User: Here is a nanobody designed against a 2OG-Fe(II) oxygenase.

Target: MKAPLFEYPTYQYQIKDWEFKKKGLLKRIKEEKFVRTDLQTFETDRQTNKKSYLHYFQDLIKDELWEFVQEAQVTCSMTDVWTVRYQKGDHQTIHNHKSWGFTGILYVEYDPKVHTPTCFVAPWQDPRSDTTSLAYPQNVKEGTIFISPSYTLHFVHPNQVRKHRTIMSFDLLPKLPDHQSVS

Starting design: QLQLVESGGGLVQAGGSLRLSCTASGFAWRMGWFRQGPGKEREFVASIFYNGGSTNYADSVKGRFTISRDNAKNTLYLQMNSLKSEDTAVYYCAATNAVFPLPFLPRFDYDYWGKGTRVTVSS

Co-folded model of the target and the binder:
Amino acid sequence: MKAPLFEYPTYQYQIKDWEFKKKGLLKRIKEEKFVRTDLQTFETDRQTNKKSYLHYFQDLIKDELWEFVQEAQVTCSMTDVWTVRYQKGDHQTIHNHKSWGFTGILYVEYDPKVHTPTCFVAPWQDPRSDTTSLAYPQNVKEGTIFISPSYTLHFVHPNQVRKHRTIMSFDLLPKLPDHQSVS
Amino acid sequence: QLQLVESGGGLVQAGGSLRLSCTASGFAWRMGWFRQGPGKEREFVASIFYNGGSTNYADSVKGRFTISRDNAKNTLYLQMNSLKSEDTAVYYCAATNAVFPLPFLPRFDYDYWGKGTRVTVSS
């Protein structure tokens, strides 16, 4: 019989009242300066936004973050949030964020008919084949939040169409109840 | 980044009432009140979660103090009734950007602090 030893902790939510929240969110991120940095083929405000909308973003998704914390049984705080835009031909190379904690992705401008969700690389090899396993979050649409361990390798396939692909990423750092994090 | 400004402190007679306010510059998961009396360490008074639930009070103030918040105004309140001379202190507003699963209710994990407002209870 199958005897699973491990469960990989990923979480997915759909923002309620998304159309209303989207309008406010797009207005807020228009105030930010987007640049192309480090030879990457996408636009981002990560280095320029100075966490100016961190509290705004938390308020916008507070119900989904509350649900995540209850399901994951983790105390955490959002330490960073930024926006990434993919024009036609734009992509993101394989990377991760941190060795500890969770990273979330909110799909802000996204069409499932023409866009591909973020691709995740399994943190193990498939013993039945000589290929690395890739996975995609299922049923992604605008207003979908996907949360995964920050150490999970992921990338974004090239956007094949003129329609923009826009996401917001955020980092959640666990907090220990009795101690500050050690360096 | 999150700024907290307290108001409503003052001089009041024992047995009287006072209402403290704290305005936050933005969203916070949990807000609370602390106080520091003359020659004493800062102590927890009360806390409240973003949805108005999960209130917690120090034993010394239960039944006399009521914490509440107005999220539309990002404002925290402390209604203090039946005041005693022992309640004389500088009262501090505190907030955290951390979210906790139930039933965990930490009293001491706050990231942002106001400058405080003085409450003096005369006999």

How does it sit on the target?

Advisor: It covers a helical stretch and the adjoining loop and strand. Numbering runs sequentially along each chain, with no antibody scheme. The structures and binding effects described here all come from computation, not experiment.

Along the helical stretch, binder Phe27, Trp29 and Tyr50 gather around target Lys62, while binder Phe49, Val99 and Leu102 meet target Trp66. Binder Phe100 and Pro101 lie against the target's loop around Thr75, and binder Asp111 forms a salt bridge with target Lys175. This design is the first template, meaning the best so far, on which each variant is built and against which it is judged.

User: What does the replacement Trp29Tyr do in the binder?

Advisor: It is predicted to be very harmful. Trp29 hydrogen-bonds to target Gln58 and rests against target Lys62 and Leu65, whereas the variant has no reliable placement. Tyrosine's single ring probably cannot supply both the indole's broad surface and its hydrogen-bond geometry.

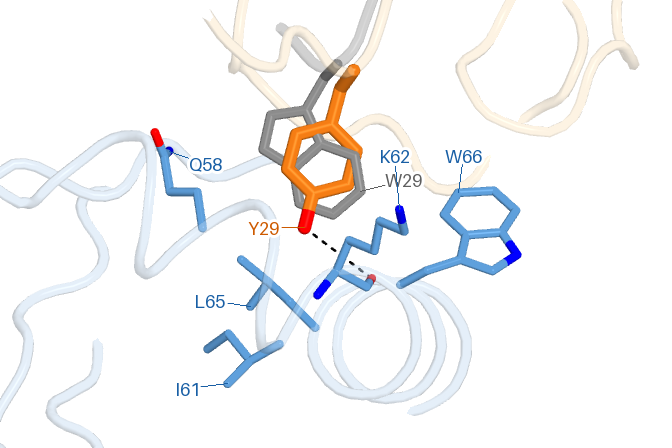
Trp29Tyr near target Gln58, Lys62 and Leu65, with the old side chain gray, the new one orange and target residues blue. Only one of the repeated predictions is pictured each time, with dashes for its possible hydrogen bonds; the description keeps to bonds found in a majority of the models.

User: And Val99Tyr?

Advisor: This variant is expected to be a far weaker binder. Val99 nestles against target Trp66, Val69 and Cys76, with a backbone-to-backbone hydrogen bond to the cysteine. With tyrosine, no convincing complex emerges; the long ring may crowd this spot and push the backbones apart.

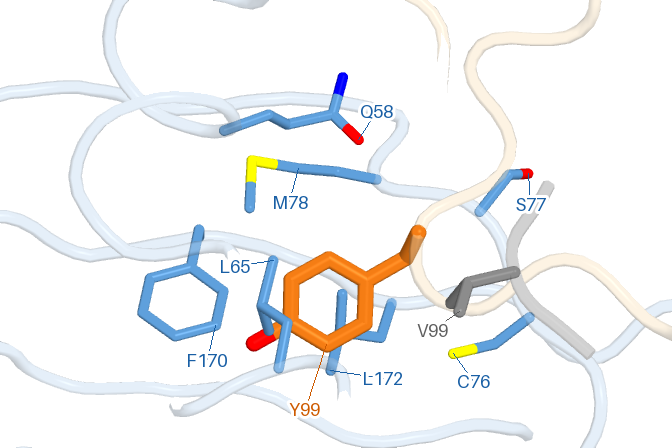
Val99Tyr laid onto the template's pose, near target Leu65, Cys76 and Met78.

User: What about Tyr112Phe?

Advisor: It is predicted to be harmless but no better, so the template stays. Tyr112 only grazes target His55, and phenylalanine makes no lasting contact, suggesting that the hydroxyl contributes little.

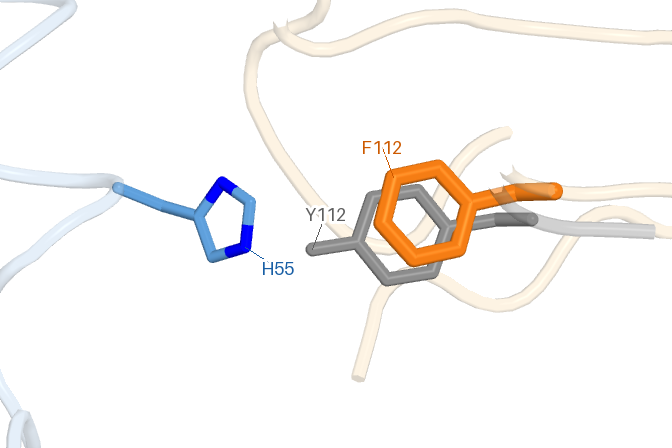
Tyr112Phe beside target His55.

User: How does Phe27Pro fare?

Advisor: It is expected to reduce affinity sharply. Phe27 lies across target Gln58, Asp59 and Lys62, and its backbone hydrogen-bonds to target His55. The variant cannot be placed with confidence. Proline removes the aromatic ring and constrains the backbone, and either could matter.

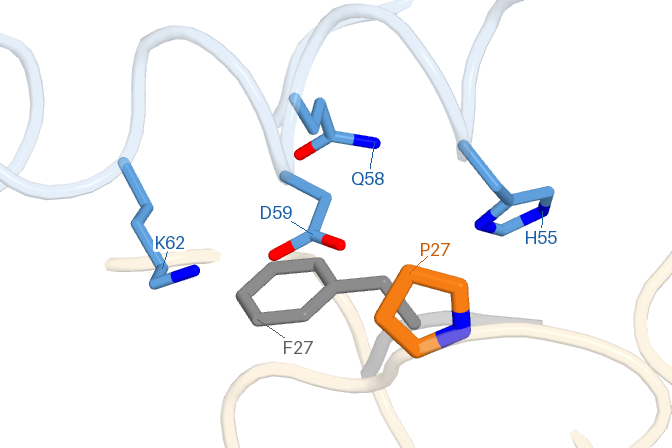
Phe27Pro laid onto the template's pose, near target His55, Gln58, Asp59 and Lys62.

User: And Phe27His?

Advisor: That is also predicted to be very harmful, leaving no dependable fit against those target residues. Histidine keeps a flat ring and an ordinary backbone, so phenylalanine's larger, less polar face seems important. Even charged residues such as lysine offer nonpolar carbons for a ring to cover.

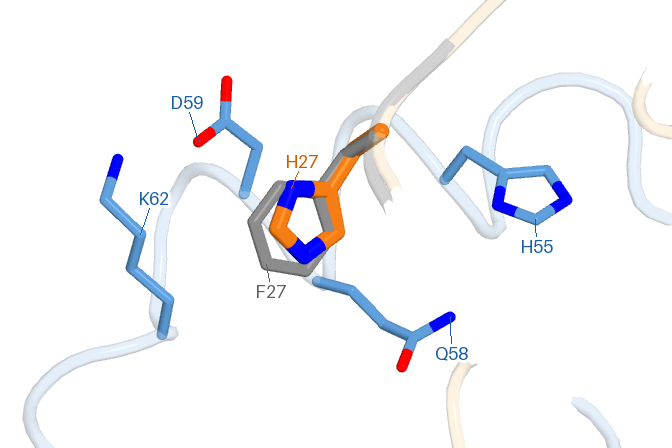
Phe27His laid onto the template's pose, near target His55, Gln58, Asp59 and Lys62.

User: What happens with Trp29Leu/Leu102Ile?

Advisor: A much weaker binder is expected. In the template, Trp29 bonds to target Gln58, while Leu102 touches target Trp66 and hydrogen-bonds through its backbone to target Gln70. The variant's position is uncertain. Losing the indole is a plausible cause, but the two replacements cannot be separated.

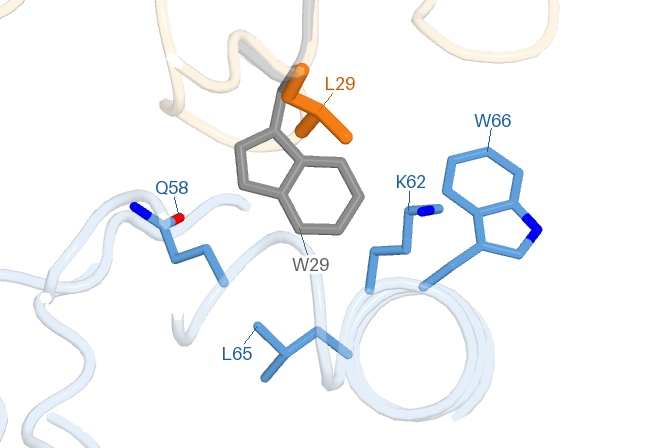
Trp29Leu laid onto the template's pose, near target Gln58, Lys62, Leu65 and Trp66.

User: And Trp29Leu/Pro101Met?

Advisor: This pair is expected to reduce affinity greatly. Pro101 sits against target Gln70, Gln73, Val74 and Thr75, but the variant yields no trustworthy arrangement. Both pairs share Trp29Leu, which casts suspicion on it and leaves methionine's own effect unknown.

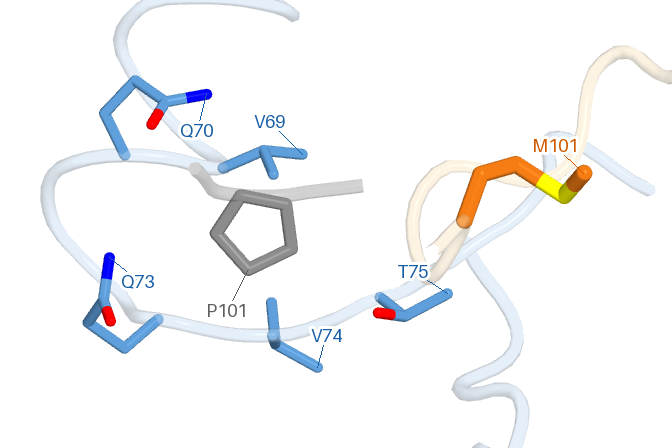
Pro101Met laid onto the template's pose, near target Gln70, Gln73, Val74 and Thr75.

User: What does Tyr50Met do?

Advisor: It is predicted to be severely harmful. Tyr50 leans on target Lys62 and hydrogen-bonds to target Asp63; with methionine, the binding mode is unresolved. A flexible side chain with neither ring nor hydroxyl probably serves these neighbours poorly.

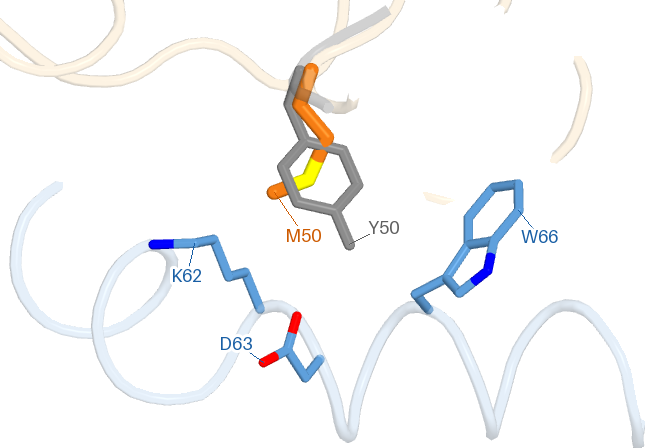
Tyr50Met laid onto the template's pose, near target Lys62, Asp63 and Trp66.

User: How about Pro101Leu?

Advisor: It is expected to enhance affinity, and this variant becomes the template. Leucine keeps the contacts with target Gln73 and Val74, reaches target Val69 and forms a backbone hydrogen bond to target Thr75. Unlike proline, it has a backbone NH to donate, which may explain the gain along with its nonpolar reach. Elsewhere, binder Ala98 picks up target Ser77, while binder Leu102 loses its contacts with target Trp66 and Gln70.

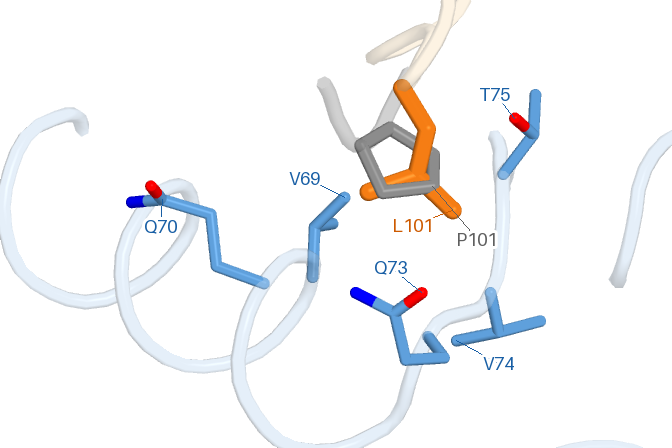
Pro101Leu among target Val69, Gln70, Gln73, Val74 and Thr75.

User: What comes of Phe27Arg/Ala98Tyr?

Advisor: The result is expected to be a far weaker binder. The template has Phe27 on the target's helix and Ala98 against target Ser77, whereas the variant has no credible placement. Charge in place of the ring, bulk in place of alanine, or both could be responsible.

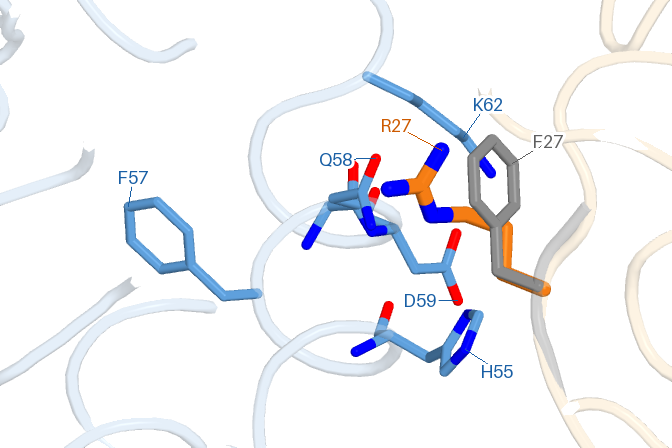
Phe27Arg laid onto the template's pose, near target His55, Gln58, Asp59 and Lys62.

User: And Tyr50Asn?

Advisor: It is predicted to be very harmful. In this template, Tyr50 touches target Lys62, Asp63 and Trp66 and hydrogen-bonds to the aspartate. No reliable complex is modelled with asparagine, which can form hydrogen bonds but is probably too short to span this site.

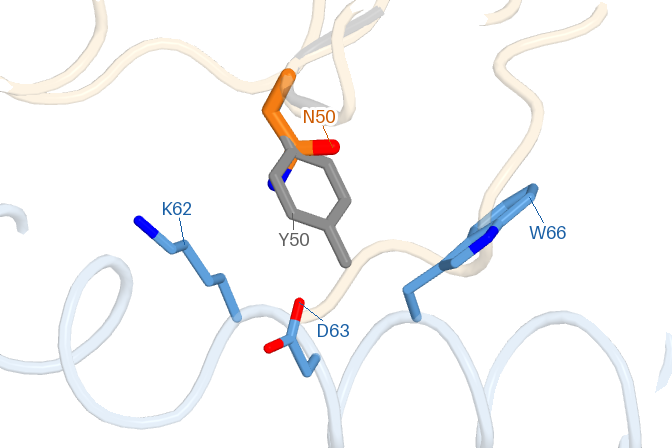
Tyr50Asn laid onto the template's pose, near target Lys62, Asp63 and Trp66.

User: What about Val99Ile/Phe100Trp?

Advisor: Together they are predicted to be helpful, and both enter the template. Ile99 retains target Trp66, Val69 and the backbone bond to Cys76, and adds target Leu65. Trp100 covers target Thr75 and Lys175, as phenylalanine does. Binder Tyr50 loses its packing against target Asp63 but keeps the hydrogen bond. Somewhat larger side chains may fill the interface better, though neither can take the credit alone.

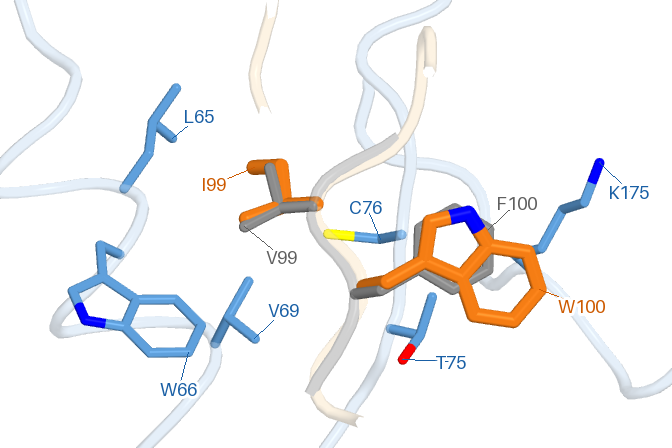
Val99Ile/Phe100Trp with target Leu65, Trp66, Val69, Thr75, Cys76 and Lys175.

User: How does Tyr50His/Tyr112Glu do?

Advisor: It is expected to reduce affinity steeply. Tyr50 engages target Lys62, Asp63 and Trp66, while Tyr112 merely brushes target His55; the variant's contacts cannot be assigned reliably. The other Tyr50 replacements point toward that position, although glutamate's new charge may contribute.

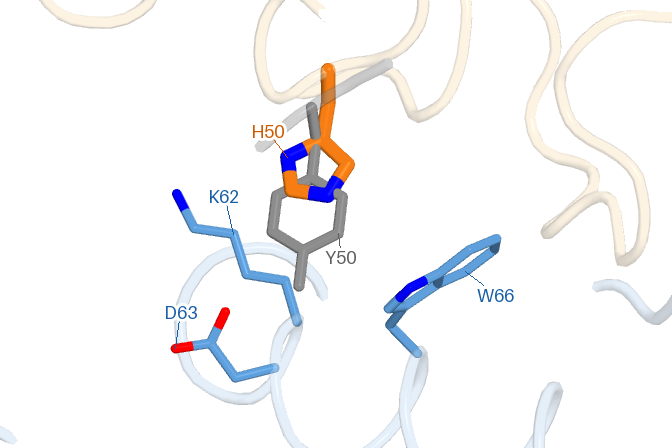
Tyr50His near target Lys62, Asp63 and Trp66.

User: And Phe49His?

Advisor: A weaker binder is expected. Both rings rest on target Trp66, so the contacts alone do not explain it. The smaller, more polar histidine may be a poorer partner for the indole.

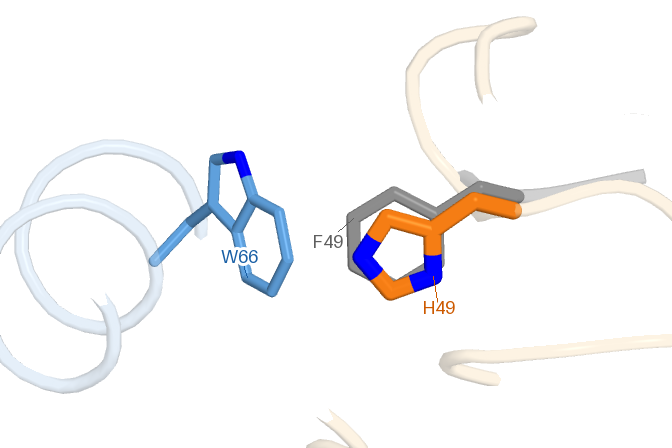
Phe49His beside target Trp66.

User: What does Leu101Ile do?

Advisor: It is predicted to be harmful. In the current template, Leu101 touches target Trp66, Val69, Gln70 and Gln73. Isoleucine keeps the backbone bond to target Thr75 but trades target Trp66 and Gln70 for Val74, while binder Ala98 gains target Lys175. Branching nearer the backbone may limit its reach toward the helix.

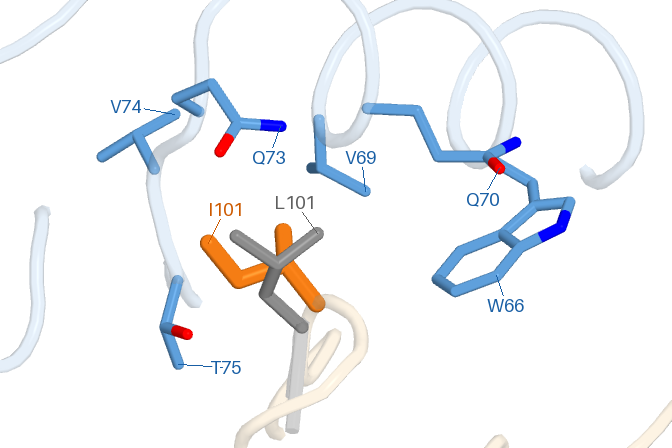
Leu101Ile among target Trp66, Val69, Gln70, Gln73, Val74 and Thr75.

User: And Phe49Leu/Ile99Val?

Advisor: This pair is expected to reduce affinity greatly. Leu49 still meets target Trp66, and Val99 keeps isoleucine's target partners, Leu65, Trp66, Val69 and Cys76, so the contacts leave the drop unexplained. Two smaller side chains may fit less snugly, but their shares are unknown.

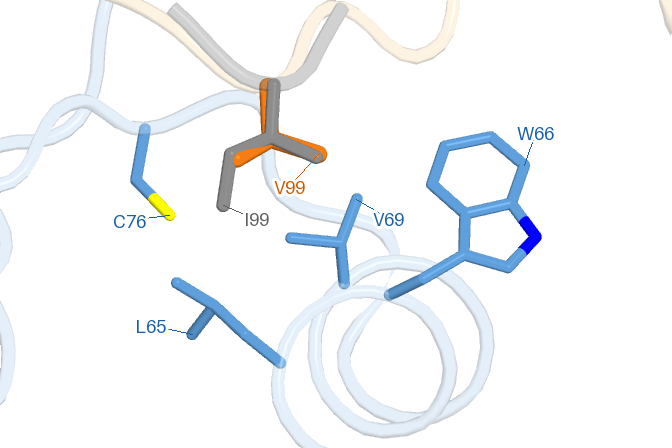
Ile99Val near target Leu65, Trp66, Val69 and Cys76.

User: What about Leu105Val?

Advisor: It is predicted to be helpful and joins the template. Neither side chain holds a consistent contact with the target, but binder Asp109 now lies against target Lys175. The effect may be indirect, through the shape of the binder's loop.

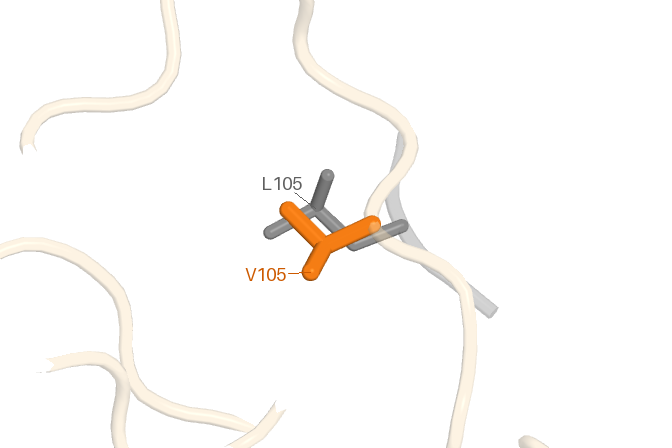
Leu105Val, with no target residue close enough to be drawn.

User: Which design comes out best overall?

Advisor: The one carrying Val99Ile/Phe100Trp/Pro101Leu/Leu105Val. It is expected to be a far stronger binder than the start, and its interface is confidently modelled.

Final design: QLQLVESGGGLVQAGGSLRLSCTASGFAWRMGWFRQGPGKEREFVASIFYNGGSTNYADSVKGRFTISRDNAKNTLYLQMNSLKSEDTAVYYCAATNAIWLLPFVPRFDYDYWGKGTRVTVSS

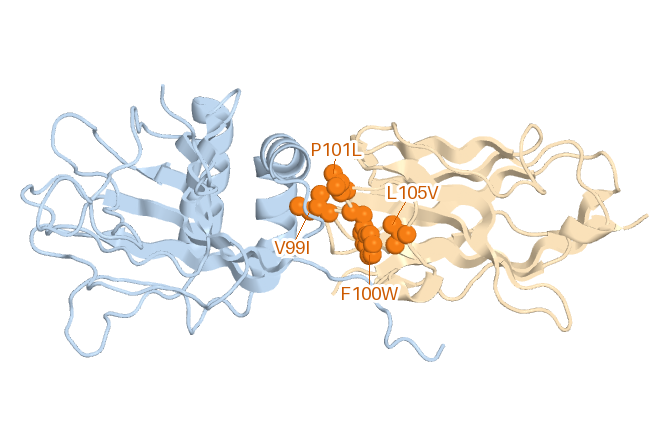
The whole final complex, with the target pale blue, the binder pale orange and side chains that differ from the start as orange spheres.

User: What does this target want from a binder?

Advisor: Along the helical stretch, the predictions favor aromatic side chains: binder Phe27 and Trp29 over target Gln58 and Lys62, binder Tyr50 bonded to target Asp63, and binder Phe49 on target Trp66.

Toward the loop and strand, they favor nonpolar side chains combined with backbone hydrogen bonds. Binder Ile99 and Leu101 both touch target Val69 and bond to target Cys76 and Thr75, respectively. Binder Trp100, supported only jointly with Ile99, covers target Thr75 and Lys175. Valine is preferred at binder position 105, and in that design binder Asp109 forms a salt bridge with target Lys175, though it also sits near the like charge of target Asp178.

The predictions argue against swapping the binder's aromatics at 27, 29, 49 and 50 for smaller or more polar residues, placing tyrosine at 99, or using proline or isoleucine at 101.